The target is a polymerase beta nucleotidyltransferase domain-containing protein from Halobacteria, possibly just one domain of it, with this sequence: MDPDDEWGRLRSALSNTLSDDPEIDFAVVFGSRVSGTARSSSDIDLAVKFSDDLSSTEQFRKRCFLSGDLQRDDAPFVDVSDIESLPPDVAHEAVNGEFLCGDERTFDTFRERVEARFEAQRDERRQHQRDVIDRIAERGLHG

The starting design is a 64-residue minibinder: PIELFKSTPAGRFVLRMFRKMVPSPSDITPEDIRIGQELAQKYAGLNISLERIREVFREIVAQQ

Folding the sequences together gives this model.
């Protein structure tokens, strides 16, 4: 079996399972499967935005059972994450991944918010590093 | 109690789900443990007490 055909079938199965689920706003695939570094045994990294109607307890339970329901025979593990709980670096990777299913408008709005937050944090870190360097240069060990 | 899960592919799958569920030692709740028991039954066919699920969760957290 061609590995590319296998990934295509897995992705289609994931999309079919997740589509029309009213508790899922959208889902994306990211990580090695999108970056082109995946092997056939690599995990499937799935980030999901769940409906705001779910309590945190309900979402946790749904996340746990969704992973199990998405699992196929000896297929790679499907790692289901709540996209709203991901660390900033990972959330940024996820929104730049591959849209799998759900409401595209909701995804676009979420992506814009993540991108803005990521850029702001990056700019703050760069400014902080520059300020530290400037203070060292100003205080200097000038002989 | 982790050994109960390692003997079959289904058990190892459930154990992997558990590792994702419990990223922090301070956050293991009674509800997490009940969900763990349900996952063990549903996906691995294991009827494991809540106390043993709790022990598995503690071991997972200690290893991470």
């Amino acid at each position: 079996m061609d590995p590319d055909d296998e990934w295509g079938r897995l992705r289609s199965a994931l999309s079919n399972t997740l589509s029309d689920d009213p508790e899922i706003d959208f889902a994306v695939v990211f990580g090695s499967r999108v970056s082109g570094t995946a092997r056939s045994s690599s995990d499937i990294d799935l980030a999901v935005k769940f409906s705001d109607d779910l309590s945190s307890t309900e979402q946790f339970r749904k996340r746990c059972f969704l992973s199990g329901d998405l699992q196929r025979d000896d297929a790679p593990f499907v790692d289901v994450s709540d996209i709203e709980s991901l660390p900033p670096d990972v959330a940024h990777e996820a929104v730049n991944g591959e849209f799998l299913c759900g409401d595209e408008r909701t995804f676009d709005t979420f992506r814009e918010r993540v991108e803005a937050r990521f850029e702001a944090q990056r700019d703050e870190r760069r400014q902080h590093q520059r300020d530290v360097i400037d203070r060292i240069a100003e205080r200097g060990l000038h002989g | 109690p982790i050994e109960l899960f390692k003997s079959t592919p289904a058990g190892r799958f459930v154990l992997r789900m558990f590792r994702k569920m419990v990223p922090s030692p301070s956050d293991i709740t009674p509800e997490d443990i009940r969900i763990g028991q349900e996952l063990a039954q549903k996906y691995a066919g294991l009827n494991i007490s809540l106390e043993r699920i709790r022990e598995v969760f503690r071991e997972i957290v200690a290893q991470q």

The site centres on a helical stretch of the target, where F60, C64, F65 and G68 offer a largely nonpolar surface bordered by the charges of R61, R63 and D69. Nearby loops contribute D43, Q71, D73 and F77, and a strand carries D79, V80 and S81. In the starting design, the binder's third helix lies against the helical stretch, presenting E31, D32, I35, E38, L39, K42 and Y43. Its second helix, bearing F13, R16, M17, K20 and M21, reaches from there to the loops and strand.

All structures and outcomes here come from computer prediction, and none has been measured at the bench. Each mutant is made from the best design so far, called the incumbent, and is compared with it.

R16->S, in the binder's second helix, has a strongly negative predicted effect. The arginine forms a salt bridge with target D43 and rests against target F77, whereas the serine mutant cannot be placed on the target with confidence. Serine is probably too short to reach either partner, and it has no charge to offer the aspartate. The starting design remains the incumbent.

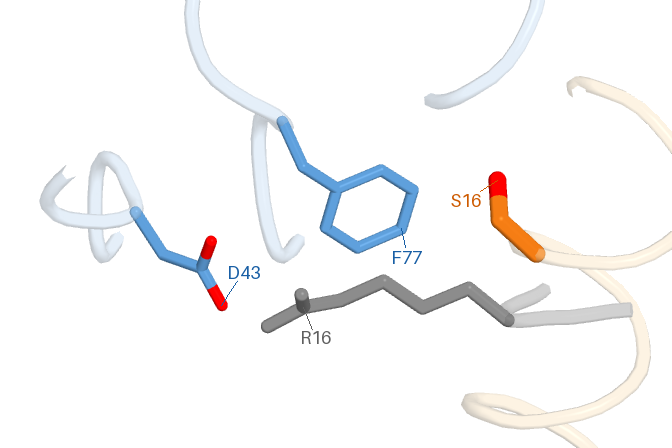
R16->S is shown beside target D43 and F77, with the old side chain in gray, the new one in orange and the target's residues in blue. These views use one predicted model apiece and draw its polar contacts as dashes; only those that persist from model to model count as bonds in the text.

For E38->K, in the third helix, the predicted effect is negative. The glutamate pairs with target R61 and touches target F65. No reliable arrangement emerges for the mutant, so its contacts are unknown, but reversing the charge would plausibly turn attraction to R61 into repulsion. E38 stays.

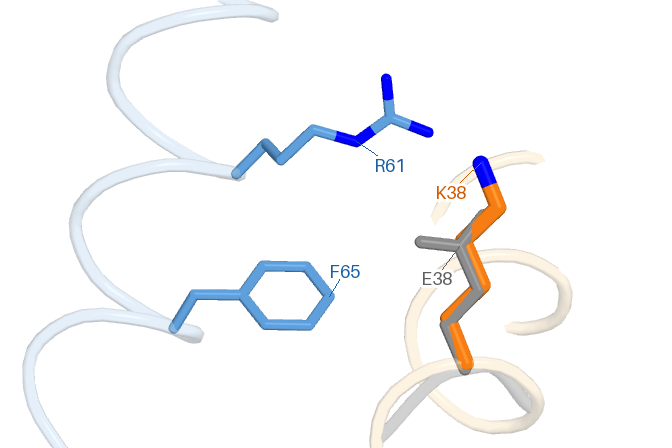
E38->K is shown with target R61 and F65.

I35->A, one turn back along the same helix, is predicted to have a large negative effect. The isoleucine nestles among target F60, R61 and C64, and with alanine the binder's position becomes uncertain. A branched hydrocarbon suits a space lined by a ring, a cysteine and the stem of an arginine, and a lone methyl group probably leaves much of it empty. The substitution is dropped.

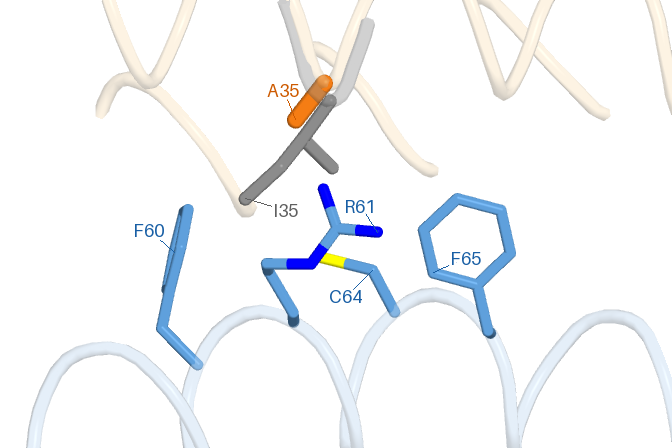
I35->A is shown among target F60, R61, C64 and F65.

With A10->R, in the second helix, the predicted effect is positive. Alanine makes no lasting contact with the target, while arginine reaches D73 in a target loop and forms a salt bridge. Elsewhere, binder Y43 gains packing against target D69, and binder M17 loses its contact with target F77. The likeliest source of the gain is the new charge pair, which extends the interface to an acid the binder had left unengaged. This mutant becomes the incumbent.

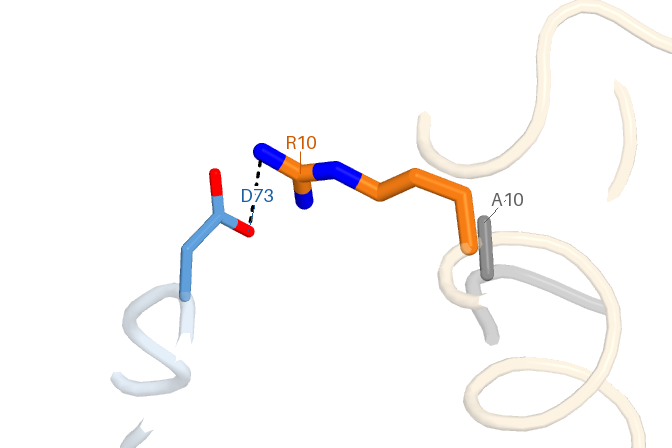
A10->R is shown with target D73.

The predicted effect of R16->M is strongly negative. Methionine still lies against target F77, as the arginine does, but the salt bridge to target D43 is gone. Since a long, flexible side chain preserves the packing and still fares badly, the charged tip of arginine appears to matter. The incumbent keeps R16.

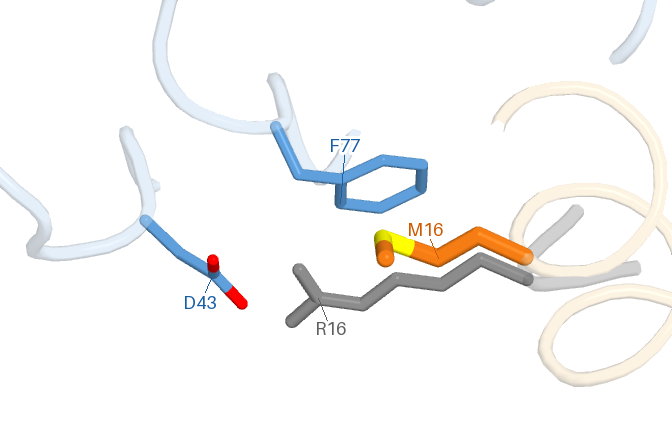
R16->M is shown with target D43 and F77.

Y43->I, in the third helix, carries a large negative predicted effect. The tyrosine lies across target F65, G68 and D69, and hydrogen-bonds to D69 and to the backbone of F65. The isoleucine mutant yields no dependable model of the complex. Isoleucine is hydrophobic but has neither a flat ring nor a hydroxyl, so it probably cannot reproduce that mixture of broad packing and polar bonding. Y43 is retained.

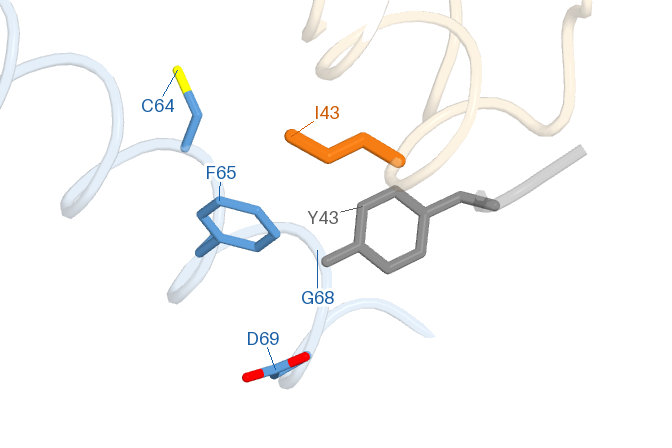
Y43->I is shown with target C64, F65, G68 and D69.

For D32->F, early in the third helix, the predicted effect is about neutral. The aspartate only grazes target F60, while phenylalanine packs against it. Bringing aromatic rings together is often favorable, yet here the added contact brings no clear advantage, and the incumbent stands.

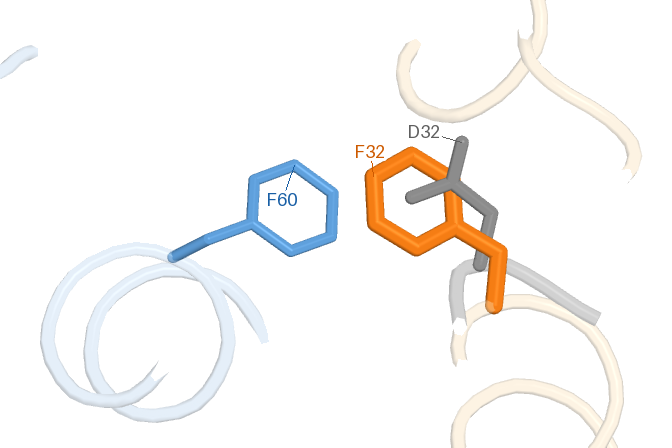
D32->F is shown next to target F60.

R10->N has a strongly negative predicted effect. The salt bridge to target D73 disappears, and asparagine finds no stable partner in its place. Binder M17 shifts from target G68 to F77, and binder Y43 loses its packing against target D69. Taken with the earlier alanine, this suggests that position 10 needs length and positive charge to engage the loop, and that polarity alone is insufficient. R10 is carried forward.

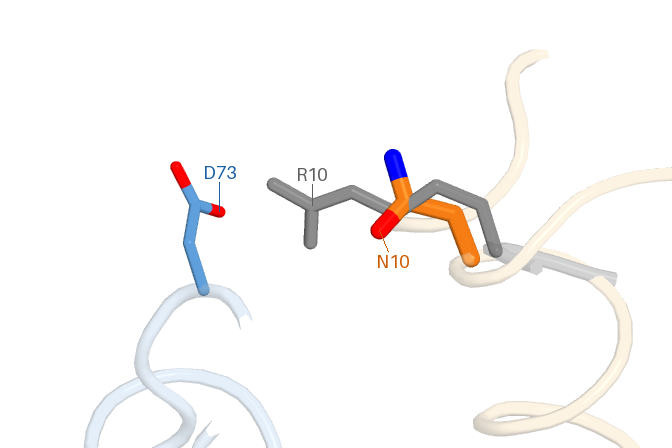
R10->N is shown with target D73.

With K42->R, in the third helix, the predicted effect is negative. Both side chains lean on target F65, but only lysine forms the salt bridge to target D69. The broader, flat head of arginine may be harder to position beside this carboxylate, so a substitution that conserves charge can still lose a charge pair. The lysine stays.

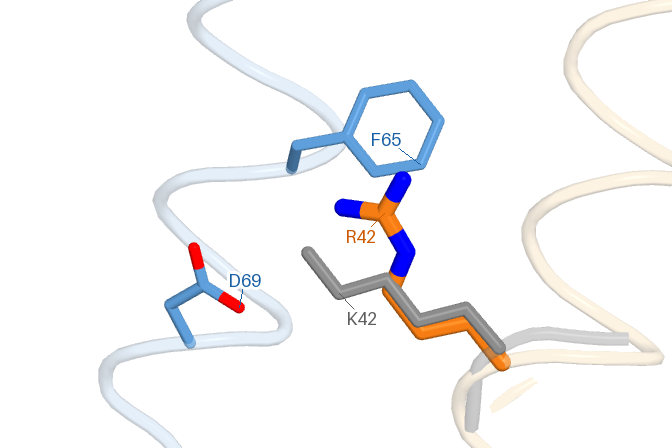
K42->R is shown with target F65 and D69.

K20->F, in the second helix, is strongly negative in its predicted effect. The lysine runs alongside D79 on the target strand and forms a salt bridge with it. With phenylalanine, the prediction settles on no trustworthy binding mode. A rigid, uncharged ring is presumably a poor neighbor for an acid that needs water or a countercharge, and the mutant is set aside.

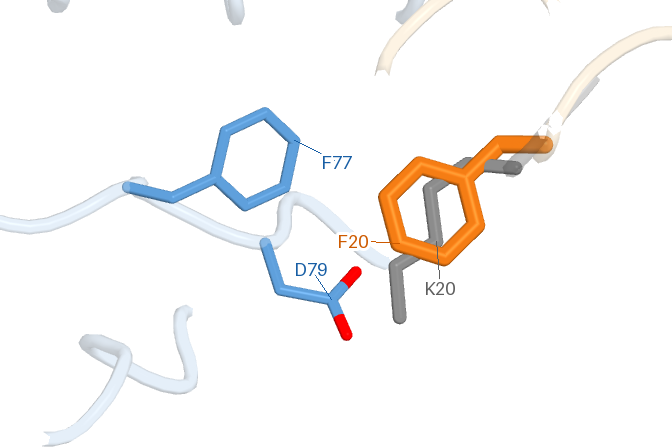
K20->F is shown with target F77 and D79.

For R16->Y, the predicted effect is large and negative. Tyrosine keeps the contact with target F77 but gives up the salt bridge to target D43, and binder M17 loses touch with target G68. Aromatic packing seems no more able than methionine's to make up for the missing charge pair. The incumbent is unchanged.

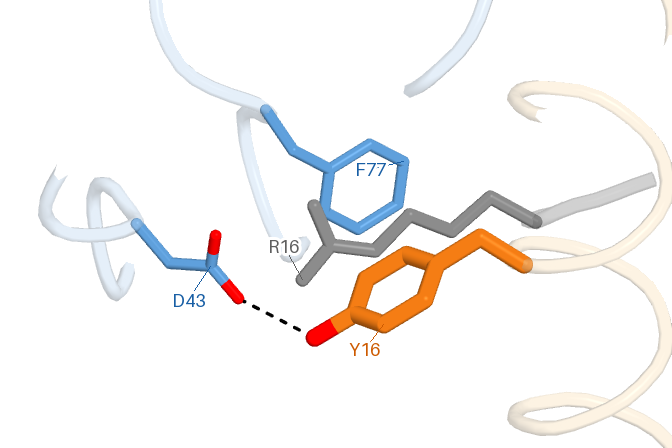
R16->Y is shown with target D43 and F77.

R16->E has a negative predicted effect. Glutamate still touches target F77, but it puts a negative charge near target D43, where arginine supplies a positive one. Every replacement tried here removes that positive charge and falls behind, which supports a role for the salt bridge. The contacts do not explain why glutamate costs less than the uncharged replacements. R16 remains.

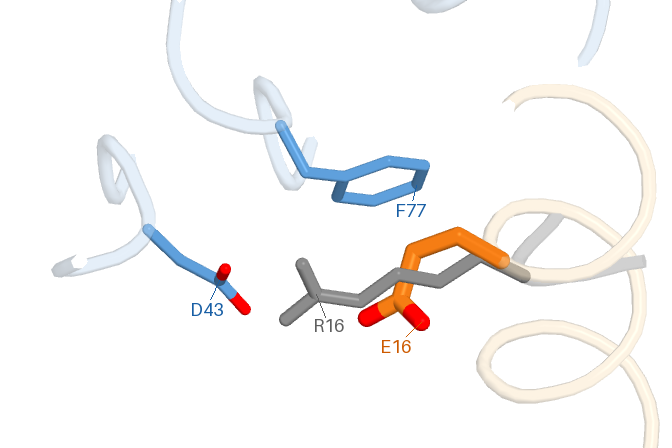
R16->E is shown with target D43 and F77.

The predicted effect of D32->R is positive. Where aspartate only brushes target F60, arginine lies against it. Phenylalanine also packs there and also removes the acid, with no clear benefit, so neither change is a sufficient explanation. The positive charge may suit the ring of F60 or the generally acidic target, although the contacts show no new salt bridge. This mutant, carrying R10 and R32, is the new incumbent.

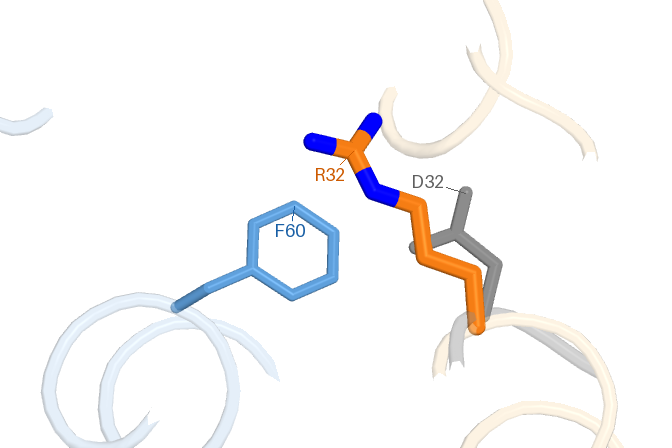
D32->R is shown next to target F60.

F13->M, in the second helix, has a positive predicted effect. Phenylalanine touches target G68, Q71 and F77, and methionine keeps only Q71 and F77. Its neighbors adjust, however: binder M17 gives up a contact with target C64 and gains S67 and F77, while binder K20 gains a hydrogen bond to the backbone of target V80. A slimmer, more flexible side chain may let the rest of the helix settle more favorably. M13 joins R10 and R32 in the incumbent.

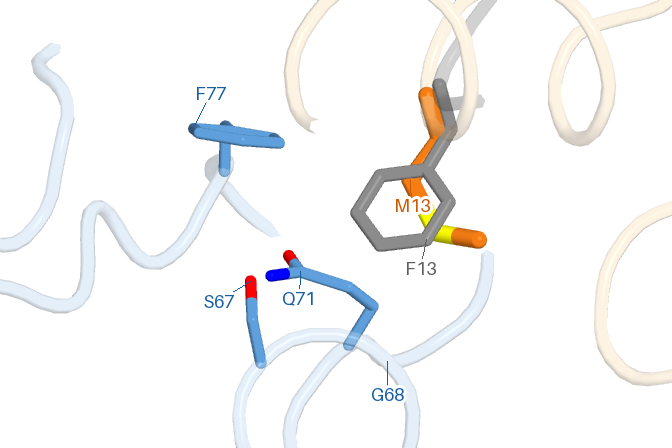
F13->M is shown with target S67, G68, Q71 and F77.

With Y43->R, the predicted effect is strongly negative. Like tyrosine, arginine hydrogen-bonds to the backbone of target F65 and rests on F65 and G68, but it exchanges the packing and hydrogen bond at target D69 for a salt bridge. Meanwhile, binder K42 loses its own bridge to D69 and sits near the like charge of target R61. The arginine may be displacing its neighbor from a shared partner, and, like isoleucine, it lacks the aromatic ring. The tyrosine is kept.

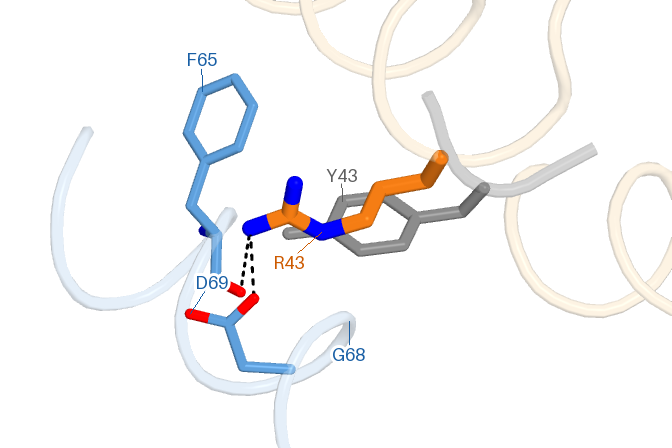
Y43->R is shown with target F65, G68 and D69.

For M21->E, in the second helix, the predicted effect is negative. Glutamate retains methionine's contacts with target F60 and C64 and adds a salt bridge to target R63, and binder E31 comes to touch target T57. Against this, binder M17 loses target G68, binder I35 loses target C64, and binder K20 loses its hydrogen bond to the backbone of target V80. Binder R32 also ends up near the like charge of target R63. The new salt bridge apparently fails to repay the disturbance of bringing a carboxylate into a nonpolar patch, and M21 stays.

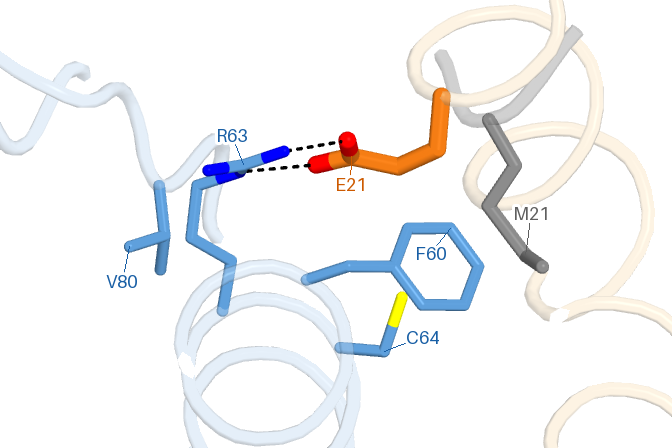
M21->E is shown with target F60, R63, C64 and V80.

The best design overall is A10->R + F13->M + D32->R. Its interface is modelled with confidence, and the combined predicted effect relative to the start is strongly positive. Its sequence is: PIELFKSTPRGRMVLRMFRKMVPSPSDITPERIRIGQELAQKYAGLNISLERIREVFREIVAQQ

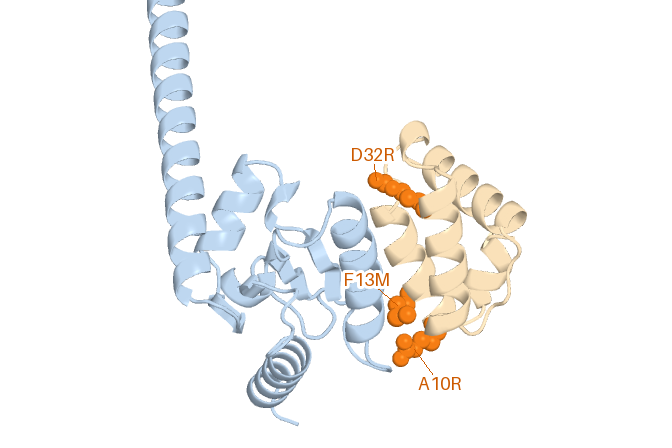
The whole final complex is shown with the target in pale blue, the binder in pale orange and the side chains that differ from the start as orange spheres.

Against this target, the predictions favor a binder with a nonpolar centre and well-matched charges around it. In the centre, binder M21, I35 and L39 together cover target F60, C64 and F65, while binder M13 and M17 cover the surface from target S67 and G68 to Q71 and F77. Position 35 does better with a substantial hydrophobic side chain, and position 13 with methionine than with phenylalanine. Position 43 favors tyrosine, which combines packing over target F65 and G68 with hydrogen bonds to D69 and the F65 backbone.

Around that centre, the predictions favor long, positive side chains on the second helix, with binder R10, R16 and K20 meeting target D73, D43 and D79 respectively. In the best design, K20 also hydrogen-bonds to target S81 and the V80 backbone, despite lying near target R63. On the third helix, they favor glutamate at 38 facing target R61, lysine at 42 facing target D69, and arginine at 32 against target F60.

They disfavor shrinking I35, putting an acid at 21, and removing or reversing the charges at 10, 16, 20 and 38. They also disfavor isoleucine at 43 and arginine at either 42 or 43. A new salt bridge looks most useful when it reaches an unengaged partner and leaves the neighboring interactions largely intact.